# Editing a nanobody against an Ignisphaera CBS domain protein

The starting design was a nanobody set against a largely helical face of a CBS domain-containing protein from Ignisphaera. Every structure and binding outcome here was computed, not measured.

Target: MVLKMLKAFDVMVPNPIQVKASITVFEAIKTMEKYNIASLIVVDEGDVVLGVVTAKDLILRVFAKGLDPRNTRIVDIVSRPVTVVEPDTLLKDVINLMIGTGHGHIPVINKSGKAIGIVTIDDILKFVPELLELVEVKK

Starting design: QLQLVESGGGLVQAGGSMRLSCAASGSSSVFLMGWHRQAPGKQRELVAAITDENTVYDDSVKGRFTISRDNTKNTVYLQMNSLKVEDTAVYYCARMVLGPDGKIYWGQGTQVTVSS

Co-folded model of the target and the binder:
Amino acid sequence: MVLKMLKAFDVMVPNPIQVKASITVFEAIKTMEKYNIASLIVVDEGDVVLGVVTAKDLILRVFAKGLDPRNTRIVDIVSRPVTVVEPDTLLKDVINLMIGTGHGHIPVINKSGKAIGIVTIDDILKFVPELLELVEVKK
Amino acid sequence: QLQLVESGGGLVQAGGSMRLSCAASGSSSVFLMGWHRQAPGKQRELVAAITDENTVYDDSVKGRFTISRDNTKNTVYLQMNSLKVEDTAVYYCARMVLGPDGKIYWGQGTQVTVSS
Repeated sequence: MVLKMLKAFDVMVPNPIQVKASITVFEAIKTMEKYNIASLIVVDEGDVVLGVVTAKDLILRVFAKGLDPRNTRIVDIVSRPVTVVEPDTLLKDVINLMIGTGHGHIPVINKSGKAIGIVTIDDILKFVPELLELVEVKK
Repeated sequence: QLQLVESGGGLVQAGGSMRLSCAASGSSSVFLMGWHRQAPGKQRELVAAITDENTVYDDSVKGRFTISRDNTKNTVYLQMNSLKVEDTAVYYCARMVLGPDGKIYWGQGTQVTVSS
């Protein structure tokens, strides 16, 4: 399969874990550990995507600043505006967006702005494991 | 309650090396660990942090310092090479944990002094 023919829908993890903007960093970390996930989609009261929070964001925006996780709301550390794509977005364009923005976790949204999936670079690499192994062996 | 014990600090000449260690006693689920430092008259600042998947370094220490962990000993390390006078500070280890208190736990600090 040639990767440039794939779309965000084809490689996304569907039904990503989402959290409300008003929860604390502590609650967000517990959710990440409960589901064994490295990122959370943050939504408003209408479930519209506001952003993504990753473990690296927690290091840089909470731990580095010595903020108390119980007294810091997740919305206060989310970068805005969020980078998102639609299900029909070509995978090559998703990859180019990741490179251009430096964001490695991109929500896939419907017309209402609600998340239906998430694409990560690690998930893309898992999609073609035999190609990755061939490259490593020829090294 | 989680207690963090730093060791390895002291006096070293510029260009030298030093290794800091931080062991935890008590049981906790650890989300991330790291090192901060506070130089005289300055704010406390992140030096390095590590999770299962990521490491992060302050730009001033990249290439000179290496953070690592030994989960079997519940210990985090900071290897400091090519030390400069500007690295003189109290170094604190810290952990962000998932236990009932859900806060950042800090060690008592260890002095690192780099002489010219």

Numbering is sequential along each chain, not by an antibody scheme. Binder L32, H36, L46, A49, A94, M96 and I104 surrounded target F63. CDR1 and CDR2 covered target I59, while CDR3 lay over target I29 and hydrogen-bonded through its backbone to target R70. All edits were made to the binder, each time on the best design so far, called the template.

## 1. G34E

Binder G34, in CDR1, grazed target F63. With glutamate there, the design scored far below the template and could not be placed reliably. A charged side chain probably fitted poorly beside the enclosed aromatic ring.

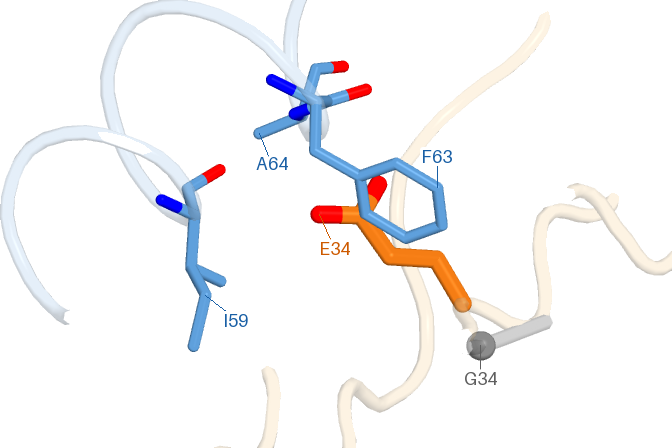
G34E overlaid on the template's pose, with the old residue gray, the new orange, and target I59, F63 and A64 blue. The close-ups each come from a single predicted structure, whose polar contacts are dashed; the text follows the consensus of the predictions, so the two can differ.

## 2. L32F, E53Y, D101G

Binder L32 rested against target I59 and F63, binder E53 brushed target A38, and the backbone of binder D101 bonded to target R70. Together the edits were predicted to impair binding. The pose became uncertain, and no single edit could be blamed.

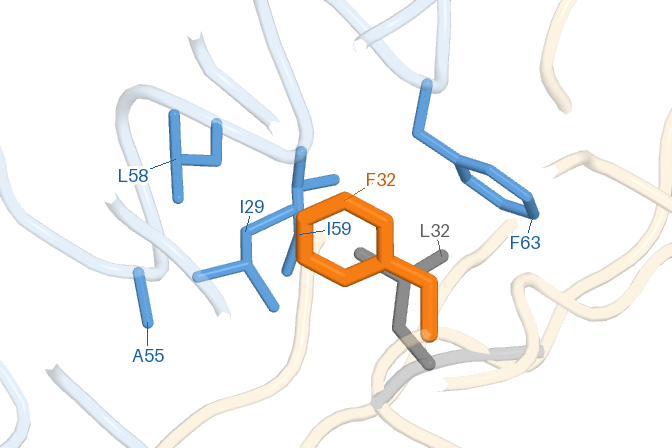
L32F beside target I29, A55, L58, I59 and F63.

## 3. L32N, G34R, V56W

Binder L32 and V56 both touched target I59, with L32 and, faintly, G34 meeting target F63. This design was much less likely to bind, by the model. No dependable pose emerged; polar groups and extra bulk may have disrupted the hydrophobic fit.

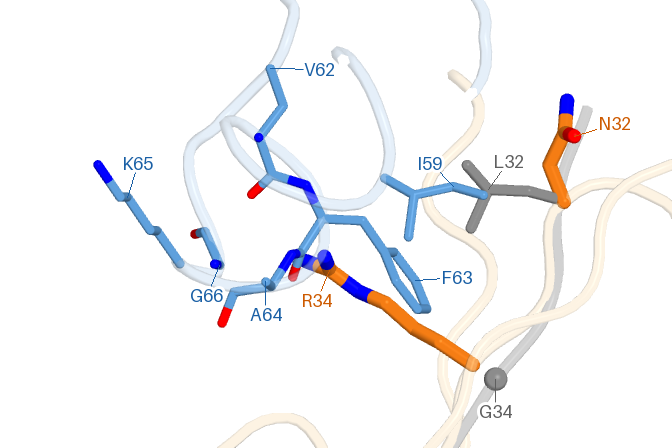
L32N and G34R overlaid on the template's pose, near target I59, V62 and F63.

## 4. D101N

Asparagine kept roughly the shape of binder D101, the CDR3 partner of target R70, but removed its charge. The edit was expected to hurt, and left the pose unsettled. Although the original bond used the backbone, the carboxylate may have attracted the arginine or shaped the loop.

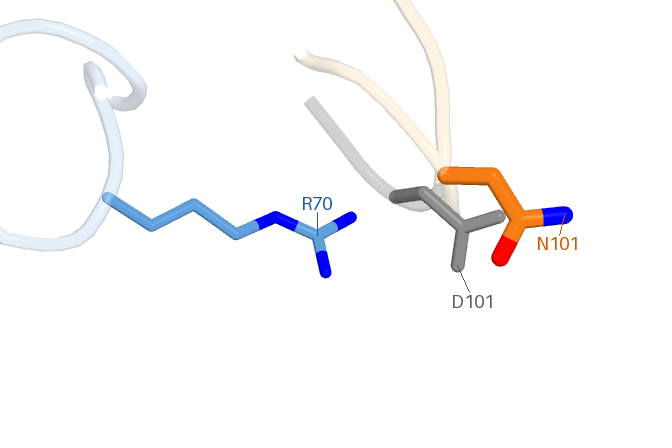
D101N beside target R70.

## 5. D101S

Serine put a small hydroxyl side chain at the same position by target R70. Predicted binding fell sharply, with no trustworthy pose. Polarity alone apparently could not replace aspartate.

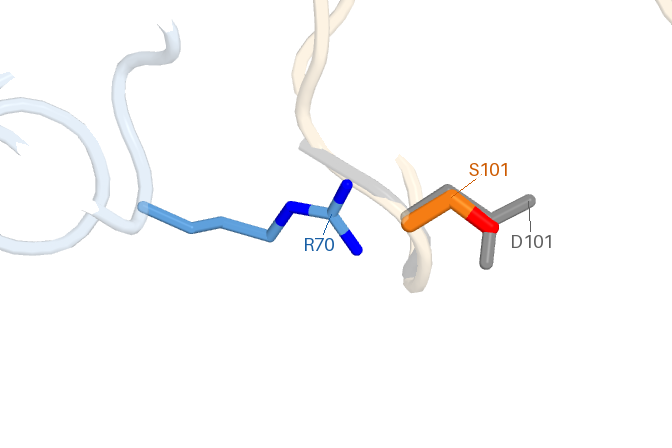
D101S with target R70.

## 6. V56Y, D101W, G102I

Binder V56 touched target I59, binder D101 bonded to target R70, and binder G102 skimmed target F26, P69 and R70. Enlarging all three put the design far below the template. Its placement was unresolved, so crowding and loss of the aspartate both remained plausible causes.

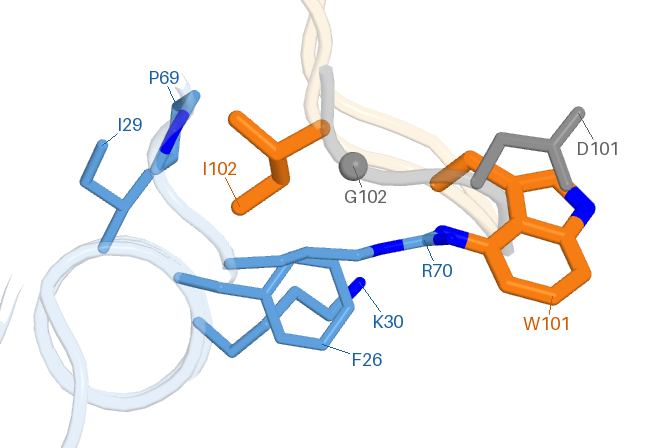
G102I and D101W near target F26, P69 and R70.

## 7. G34D, A94V, M96W

Binder G34, A94 and M96 all bordered target F63, and the methionine also reached target I29, V62 and P69. These edits were expected to reduce affinity greatly. No firm pose was found, perhaps because larger side chains filled the space the target's ring needed.

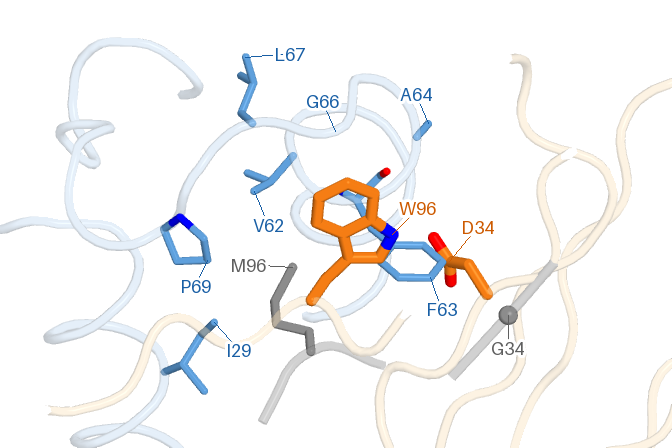
M96W and G34D overlaid on the template's pose, near target I29, V62, F63 and P69.

## 8. D52R, N54E, M96L

In CDR2, binder D52 had no steady partner and N54 lightly touched target A55, K56 and I59. Binder M96 lay against target I29, V62, F63 and P69. The design scored above the template and replaced it.

Binder R52 now hydrogen-bonded to target N36, binder E54 stayed peripheral, and binder L96 kept target I29 and P69. Binder F31 also gained target E33, and binder A49 gained target I59. Arginine's reach or leucine's compact shape may have helped, but neither was tested alone.

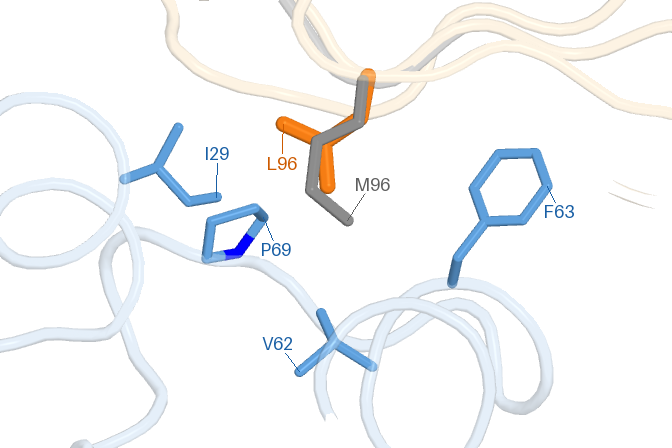
M96L among target I29, V62, F63 and P69.

## 9. L32V, R52L, D101P

Binder L32 covered target I59 and F63, while binder R52 and D101 bonded to target N36 and R70, respectively. The combination was predicted to impair binding.

The shorter V32 kept only target F63, L52 found no steady partner, and P101 merely grazed target R70. Nearby packing shifted too, with gains and losses. Giving up the hydrogen bonds and the contact with target I59 probably contributed.

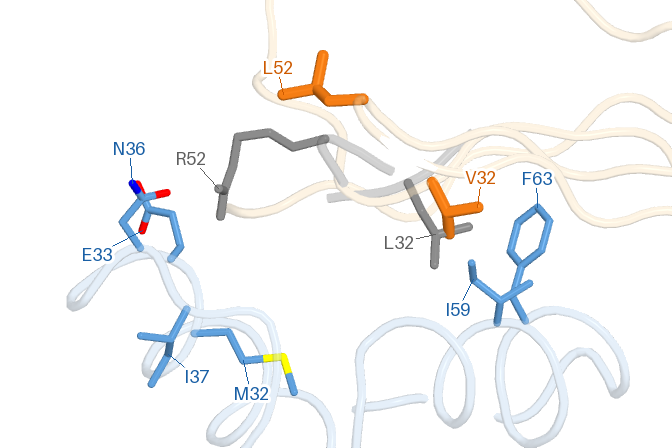
L32V and R52L with target E33, N36, I59 and F63.

## 10. D101G

Glycine removed the side chain from binder D101, whose backbone bonded to target R70. By the model, binding became far less likely and the pose unreliable. This again suggested a role for aspartate's charge or its influence on loop shape.

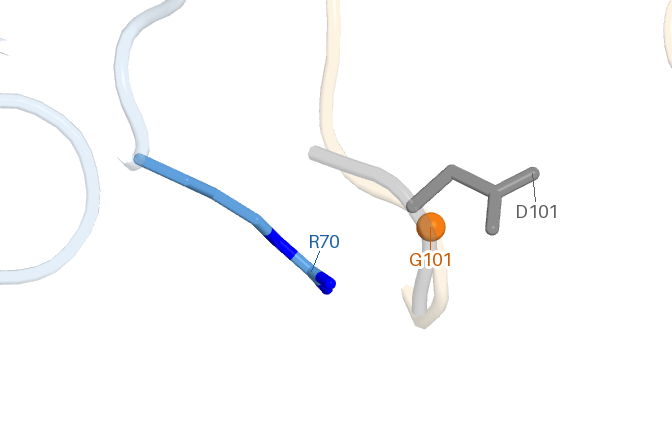
D101G next to target R70.

## 11. K103E

Binder K103, in CDR3, made only glancing contact with target P69. Reversing its charge was expected to reduce affinity. Yet E103 formed a salt bridge with target R70, so the contacts did not explain the result.

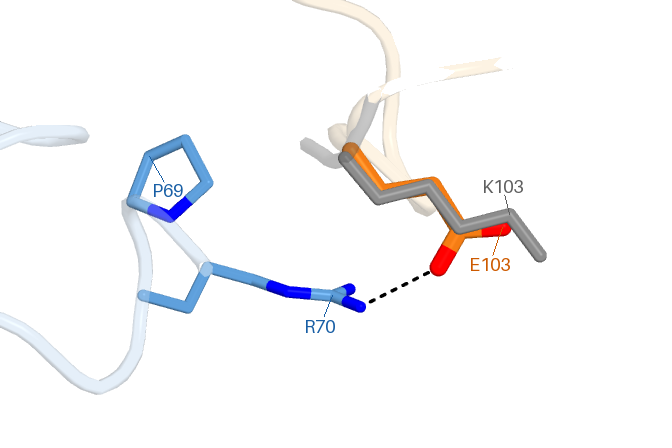
K103E beside target P69 and R70.

## 12. V56A, A94K, D101S

Binder V56 touched target I59 and L60, binder A94 met target F63, and binder D101 bonded to target R70. The design fell far below the template and lacked a credible pose. D101S had already been damaging alone, and lysine beside the target's ring may have added a cost.

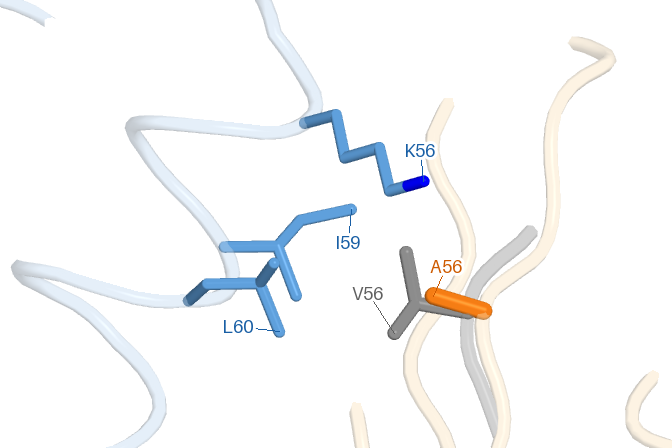
V56A overlaid on the template's pose, near target K56, I59 and L60.

## 13. L32I

Binder L32, against target I59 and F63, was exchanged for its isomer. The edit was predicted to improve binding and was carried forward. I32 kept both partners and added target L58. Branching closer to the backbone probably matched this helix better without sacrificing hydrophobic bulk.

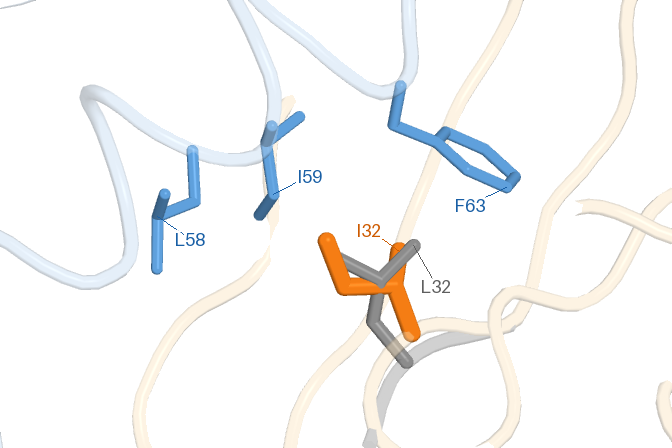
L32I against target L58, I59 and F63.

## 14. F31Y, M33S, V97T

Binder F31 lay on target I29, M32, E33 and L58, while binder M33 and V97 brushed target F63 and F26, respectively. Expected to enhance affinity, these edits entered the template.

Y31 kept those partners except target M32, and S33 and T97 remained marginal. Binder L96 gained target F63, and a backbone bond to target R70 moved from binder D101 to G102. The loops may have settled more favorably, though no edit could be credited individually.

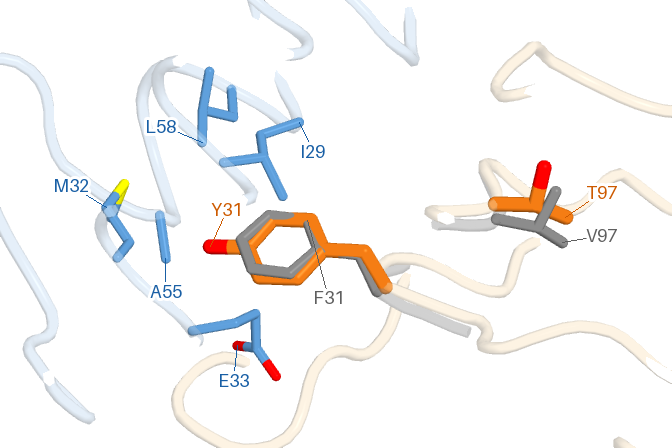
F31Y and V97T, with target I29, M32, E33 and L58.

## 15. Y31W, R52K, G102K

Binder Y31 touched target I29, E33 and L58. Binder R52 by now formed a salt bridge with target E33 alongside its bond to N36, and binder G102 bonded to target R70. The design scored far below the template.

W31 lost target E33, K52 had no steady contact, and K102 traded its bond for packing against target F26. Packing by binder I32, A49 and E54 also thinned. Loss of the polar links was a likely cause.

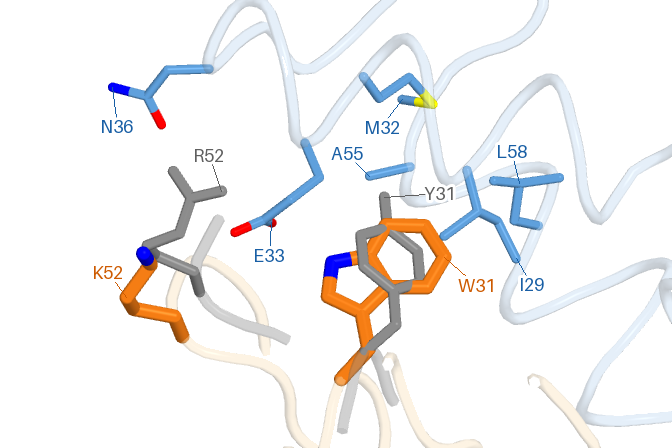
Y31W and R52K near target I29, E33, N36 and L58.

## The final design and what the target favors

Design 14 was the best overall and scored far above the start, carrying F31Y, L32I, M33S, D52R, N54E, M96L and V97T.

Final design: QLQLVESGGGLVQAGGSMRLSCAASGSSSVYISGWHRQAPGKQRELVAAITREETVYDDSVKGRFTISRDNTKNTVYLQMNSLKVEDTAVYYCARLTLGPDGKIYWGQGTQVTVSS

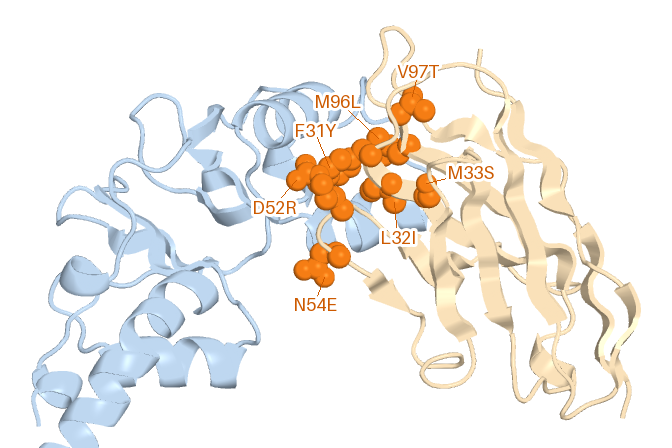
The final complex, with the target pale blue, the binder pale orange and the changed side chains as orange spheres.

The predictions favored a close, mostly hydrophobic enclosure of target F63 by binder I32, H36, L46, A49, A94, L96 and I104, with H36 also bonding to the target's backbone. Binder T51 and V56 covered target I59, while aromatic Y31 and aliphatic L98 covered target I29. At the edges, the favored design had arginine at binder 52 for target E33 and N36, and a P100–D101–G102 loop presenting its backbone to target R70.

The predictions disfavored replacing binder D101, making binder 103 acidic, or putting a charged side chain at binder 34. Larger residues at binder 56, 94 and 102 also fared poorly, though only in combination with other edits.